Q: How can a binder cover exposed hydrophobic side chains while satisfying the charges and loop backbone around them? That is the problem at this site on a DUF664 domain-containing protein from Actinomycetes.

Target: MGVAEGDRGGFLGVGELIALARTAPEPRLVPDKRGVVHTAASNAAWCPAILARGDTLDDLWRFCVLQTLDDYASTLRWGGAQEAARVFAEEPAPTGAQQVDAALAALAEHLAERDGWEAPAWAGDPARTTTWYPDLLEMDRHEATHHGPKAFRRHGVFITHRALGRA

Starting minibinder: LSRRQRRQYRNFRRYKRRILEEGPGNERYRRFALESMKREFGFSDEEYEELKRYMEEEVEKVRRR

A: Every structure and binding effect here is predicted, not measured. Substitutions are in the binder, and the residues they touch are the target's. Each trial is compared with the incumbent, the best design so far.

Q: Binder R7 grazes T56, Q8 touches F11 and L17 and hydrogen-bonds to L12's backbone, and S36 meets M139. Would you expect R to S at position 7, Q to L at 8 and S to V at 36 to loosen the hold?

A: Yes, the predicted hold loosens greatly, with no reliable pose. Losing glutamine's backbone bond may contribute.

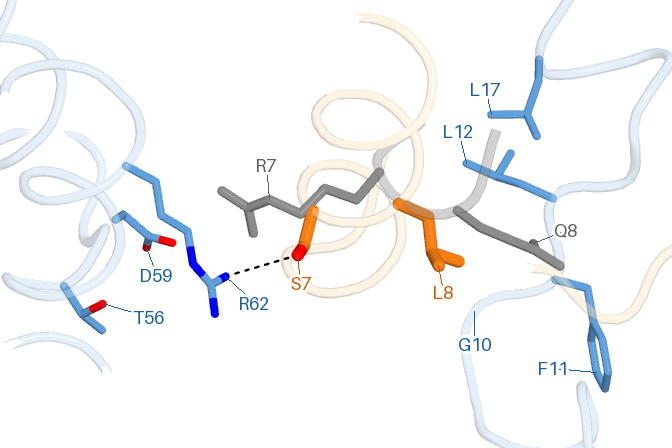
Q to L at 8 and R to S at 7 near target L12 and T56, with old side chains gray, new orange and target residues blue. Dashes in these pictures mark polar contacts in a single prediction; a bond that most other predictions lack is treated as absent in the text.

Q: Binder R3 bonds to G54 and D55, F12 touches L17, and Y15 bonds to the E138 and M139 backbone. With R to Y at position 3, F to Y at 12 and Y to L at 15, does it hold more tightly?

A: Seemingly not; its modelled grip loosens. Placement is uncertain, but leucine cannot reproduce tyrosine's hydroxyl bonds.

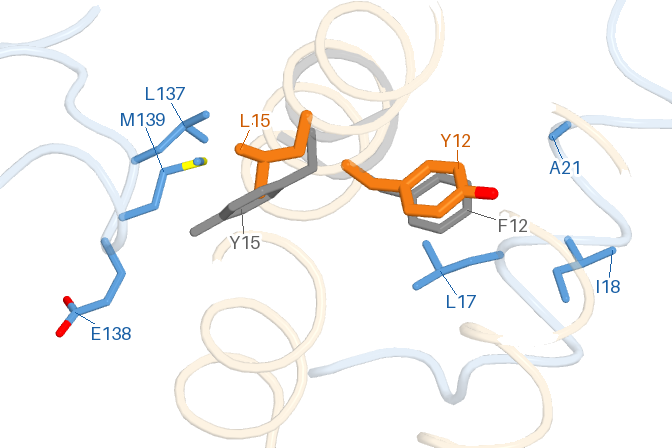
F to Y at 12 and Y to L at 15, overlaid on the earlier pose near target L17 and M139.

Q: Binder F32 touches M139; G42 has no steady partner. Do F to H at position 32 and G to R at 42 hurt binding?

A: No, predicted binding is essentially unchanged, so the incumbent stays. Histidine keeps M139 and arginine reaches R8 and F11, but binder F41 loses F11, perhaps cancelling any gain.

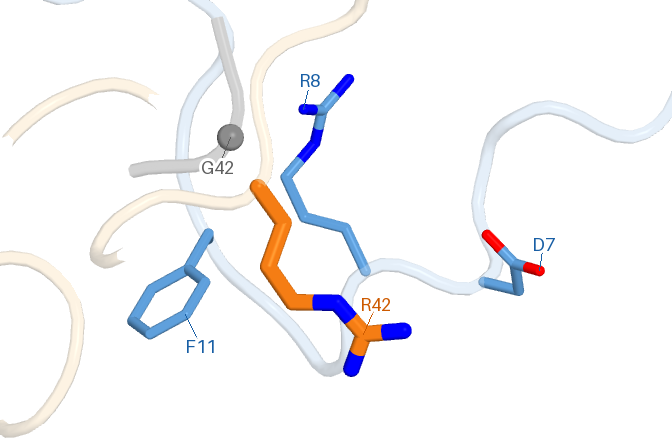
G to R at 42 near target R8 and F11.

Q: Binder R39 grazes E138, and E40 bonds to its backbone. With R to N at position 39 and E to Y at 40, does it retain less affinity?

A: Yes, far less is predicted. No dependable pose emerges, though the backbone bond may matter.

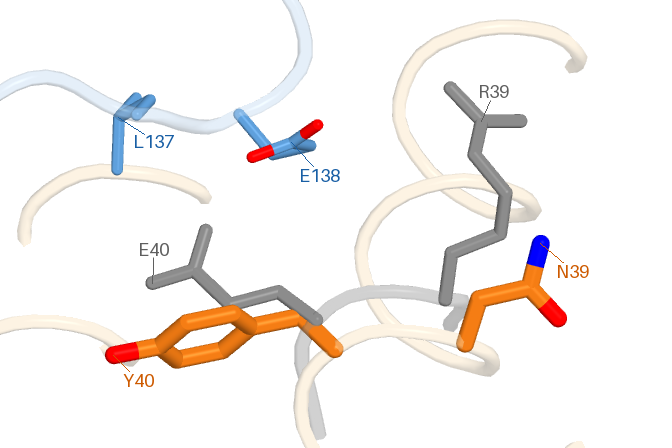
E to Y at 40 and R to N at 39 near target E138.

Q: Binder R14 salt-bridges D135, E40 meets E138, and F41 touches F11. Tell me if R to A at position 14, E to Y at 40 and F to I at 41 compromise binding.

A: Yes, computed binding is badly compromised and the pose unresolved. Tyrosine 40 is again suspect, but never tested alone.

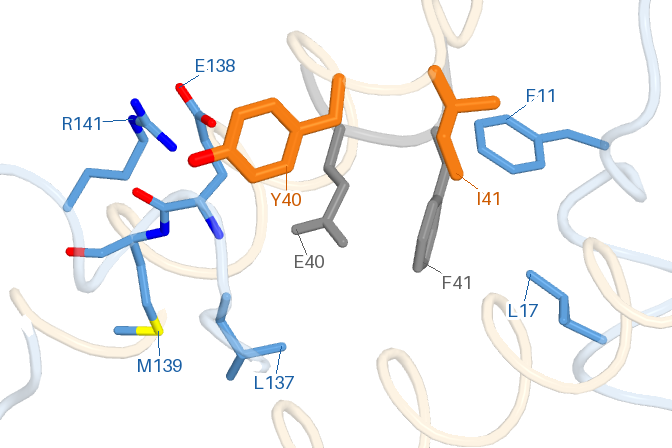
E to Y at 40 and F to I at 41, overlaid on the earlier pose near target F11 and E138.

Q: Binder Y9 lies against L17, L20 and A21, bonding to the latter two's backbone. Would Y to L at position 9, with F to H at 32 and G to R at 42 again, loosen the hold?

A: No, the predicted hold tightens greatly, and all three carry forward. Leucine keeps those neighbours, histidine bonds to M139's backbone, and arginine touches F11. Binder F12 also gains I18 and A21. The other two substitutions were neutral together, so leucine appears decisive here, perhaps letting the helix settle onto this hydrophobic patch.

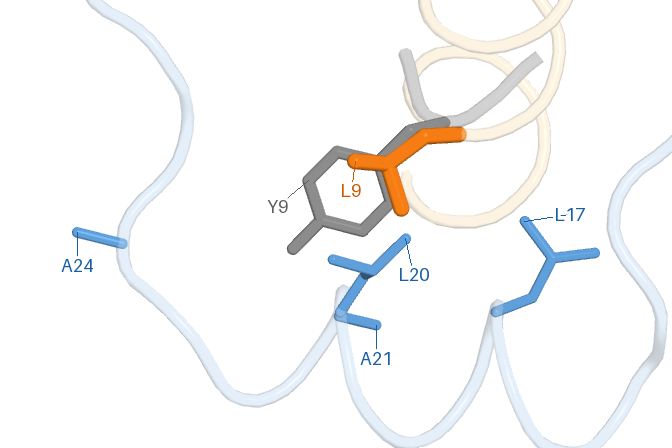
Y to L at 9 near target L17, L20 and A21.

Q: Binder R18 salt-bridges D140, while H32 and A33 meet M139. With R to Y at position 18, H to F at 32 and A to V at 33, does it hold more tightly?

A: Seemingly not; its modelled grip loosens sharply. Tyrosine adds packing and hydrogen-bonds to D140, which may not repay losing the salt bridge and histidine's backbone bond.

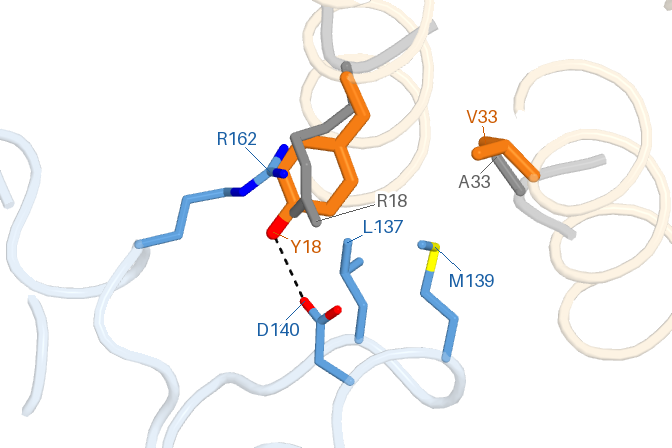
R to Y at 18 and A to V at 33 near target M139 and D140.

Q: Binder R7 now salt-bridges D58, F12 covers L17, I18 and A21, and R42 touches F11. Do R to A at position 7, F to V at 12 and R to K at 42 hurt?

A: Yes, predicted binding suffers greatly, with no trustworthy pose. Lost charge pairing and hydrophobic bulk are plausible causes.

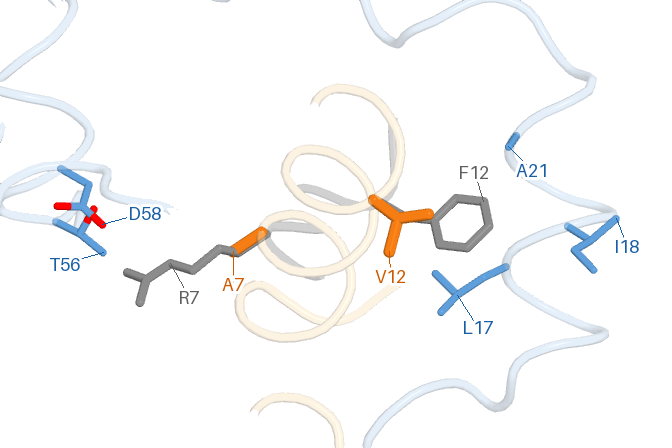
F to V at 12 and R to A at 7, overlaid on the earlier pose near target L17 and D58.

Q: Binder R7 pairs with D58, and R10 with D135 beside R62. With R to I at position 7 and R to S at 10, is less affinity retained?

A: Yes, much less is expected. Neither replacement keeps steady contact, suggesting the salt bridges outweigh any repulsion from target R62.

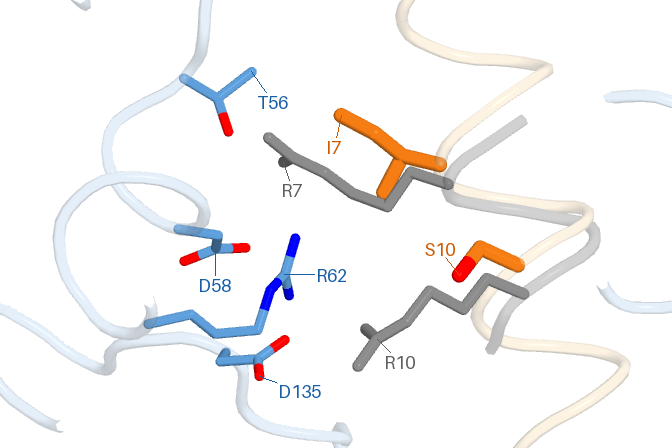
R to S at 10 and R to I at 7 near target D58, R62 and D135.

Q: Binder Y29 touches M139, and E47 bonds to V14's backbone. Tell me if Y to W at position 29 and E to H at 47 compromise binding.

A: Yes, severely, by prediction. Both keep their neighbours, but the backbone bond disappears, possibly explaining the loss.

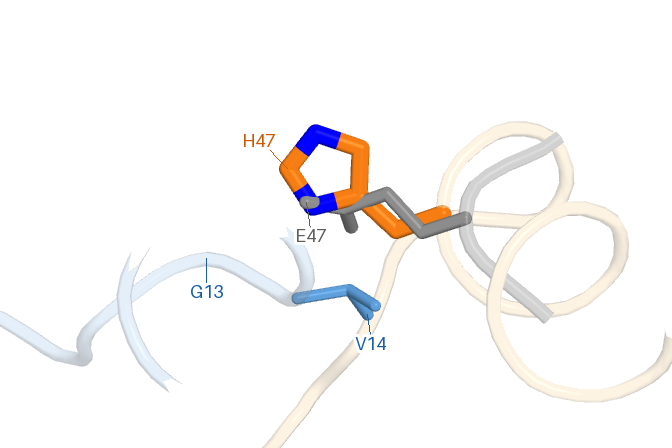
E to H at 47 near target G13 and V14.

Q: Binder E50 rests against V14; M55 has no steady partner. Would you expect E to V at position 50 and M to F at 55 to loosen the hold?

A: No, the computed hold tightens, and both carry forward. Valine still meets V14, plausibly suiting it better than a charge does. Phenylalanine makes no steady target contact, but could help the fold.

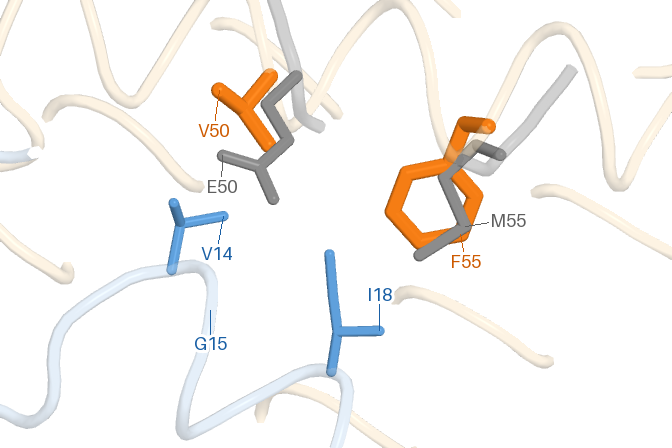
E to V at 50 and M to F at 55 near target V14 and I18.

Q: Binder S36 touches E138 and M139, F41 meets R8 and L17, and Y54 meets I18. With S to L at position 36, F to Q at 41 and Y to V at 54, does it hold more tightly?

A: Seemingly not; its predicted grip is far looser. Glutamine only grazes the target, and binder Y15 loses both backbone bonds, perhaps through crowding by leucine.

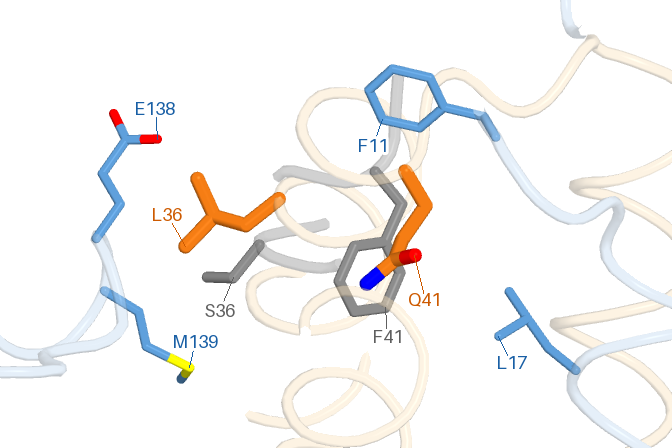
F to Q at 41 and S to L at 36 near target L17 and M139.

Q: Binder R3 bonds to G54's backbone, and F12 covers the L17 patch. Do R to G at position 3 and F to E at 12 hurt?

A: Yes, modelled binding falls steeply. Glycine loses contact and glutamate keeps only L17, where a charge is probably unwelcome.

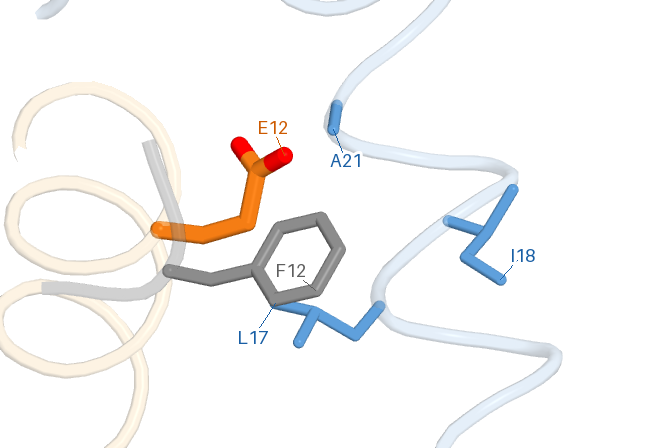
F to E at 12 near target L17, I18 and A21.

Q: Binder L1 touches L12 and L20, and F12 that same patch. With L to V at position 1 and F to W at 12, is less affinity retained?

A: Yes, far less is predicted. Valine disengages, tryptophan trades A21 for V14, and binder R13 loses backbone bonds. The larger ring may displace the helix.

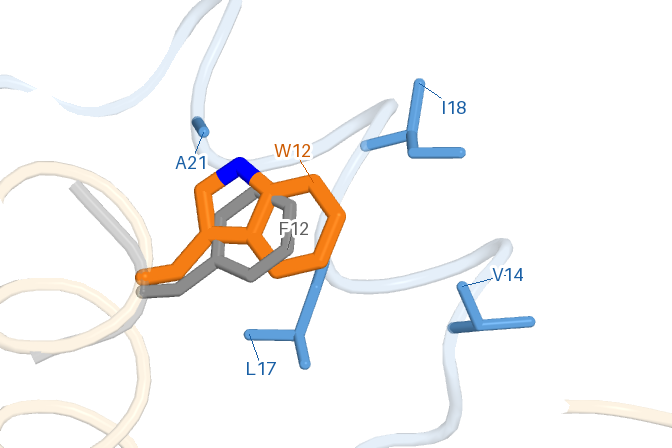
F to W at 12 near target V14, L17 and I18.

Q: Binder Y29, S36 and E40 line the target's E138–M139 stretch. Tell me if Y to L at position 29, S to W at 36 and E to F at 40 compromise binding.

A: Yes, computed binding is heavily compromised. Both new rings make contact, but binder positions 15, 32 and 40 lose their bonds to the target backbone, suggesting crowding.

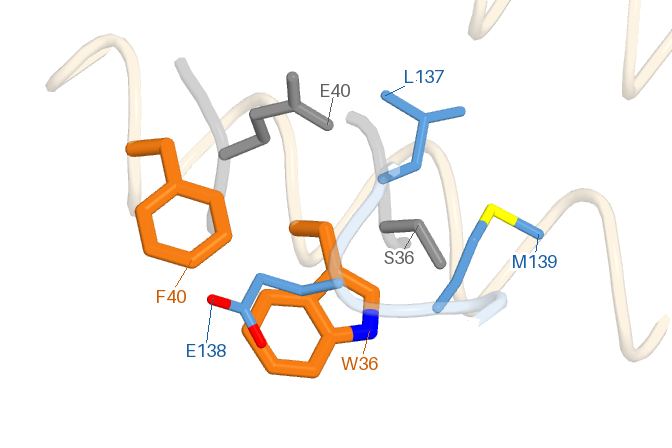
E to F at 40 and S to W at 36 near target E138 and M139.

Q: Binder R7 pairs with D58, N11 touches L137, and F43 meets V14 and L17. Would R to K at position 7, N to I at 11 and F to Y at 43 loosen the hold?

A: Yes, greatly, by prediction. Lysine switches to D55 and D59, isoleucine to R62 and F63, and tyrosine bonds to L12's backbone. The binder apparently shifts into a poorer fit.

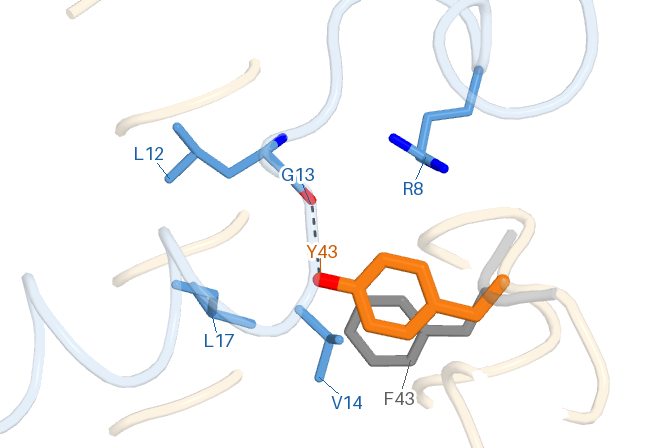
F to Y at 43 near target L12 and V14, with the old binder overlaid on the new pose.

Q: Binder F12 covers L17, I18 and A21, and H32 bonds to M139. With F to Y at position 12 and H to Q at 32, does it hold more tightly?

A: Seemingly not; its modelled grip stays similar, and neither is kept. Tyrosine preserves the ring's contacts. Glutamine disengages, perhaps offset by binder S36 bonding to E138.

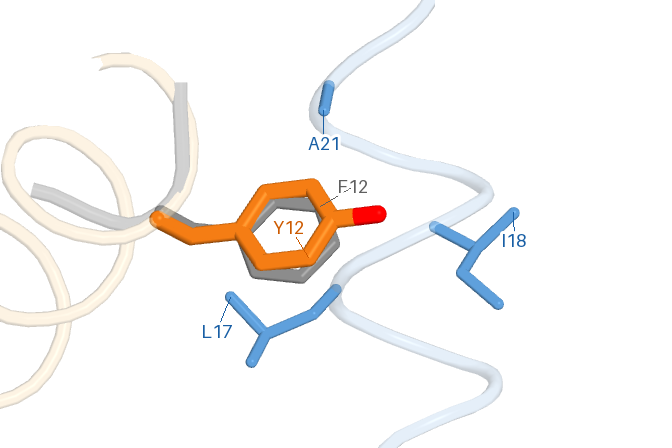
F to Y at 12 near target L17, I18 and A21.

Q: Binder N11 touches L137, H32 meets M139, and E47 bonds to R8 and V14. Do N to W at position 11, H to M at 32 and E to I at 47 hurt?

A: Yes, predicted binding drops sharply. Added bulk or lost polar bonds could be responsible, but the pose is too uncertain to tell.

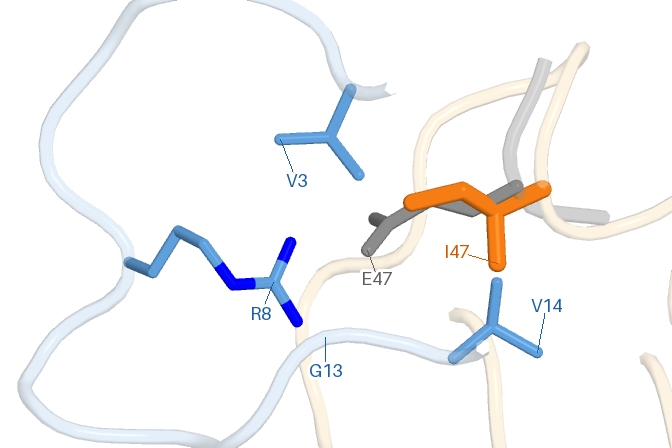
E to I at 47, overlaid on the earlier pose near target R8 and V14.

Q: Binder R4 meets G9's backbone and F11, R7 pairs with D58, and Y29 touches M139. With R to L at position 4, R to K at 7 and Y to L at 29, is less affinity retained?

A: No, about the same is predicted, so the incumbent stays. Leucine 4 meets G10 and F11, while leucine 29 only grazes M139. Lysine preserves the D58 bridge, probably limiting disruption.

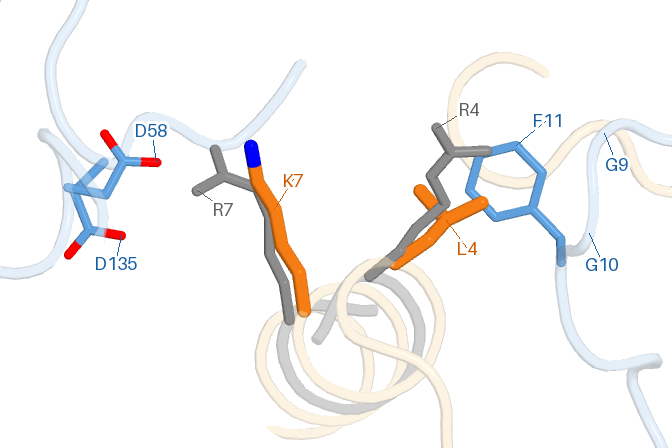
R to L at 4 and R to K at 7 near target F11 and D58.

Q: Which design comes out best, and what does this target want?

A: The best carries Y to L at position 9, F to H at 32, G to R at 42, E to V at 50 and M to F at 55, and is predicted to bind far better than the start.

Its sequence: LSRRQRRQLRNFRRYKRRILEEGPGNERYRRHALESMKREFRFSDEEYEVLKRYFEEEVEKVRRR

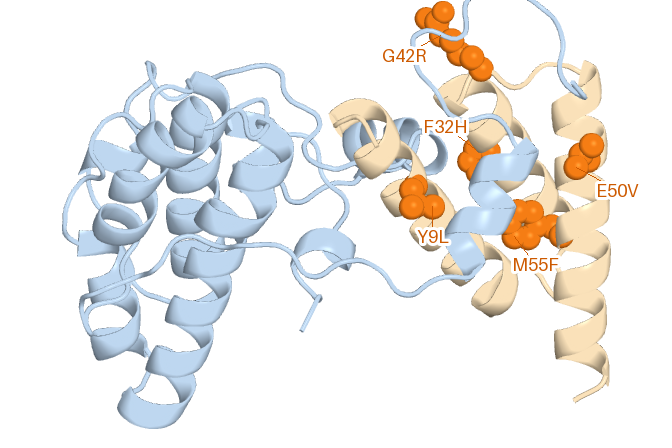
The final complex, with target pale blue, binder pale orange and substituted side chains as orange spheres.

The predictions favor fitted hydrophobic cover for target V14, L17, I18, L20 and A21: leucine at binder position 9, phenylalanine or tyrosine at 12, phenylalanines at 41 and 43, and probably valine at 50. They favor positive charges at binder 7, 10, 14 and 18, facing target D58, D135 and D140, and hydrogen bonds to the target backbone from binder Y15, E40 and E47.

They disfavor bulky hydrophobic residues at binder 36 and 40, stripped salt bridges, and small, charged or oversized residues at 12. Because the substitutions come in groups, these single-position preferences remain inferences.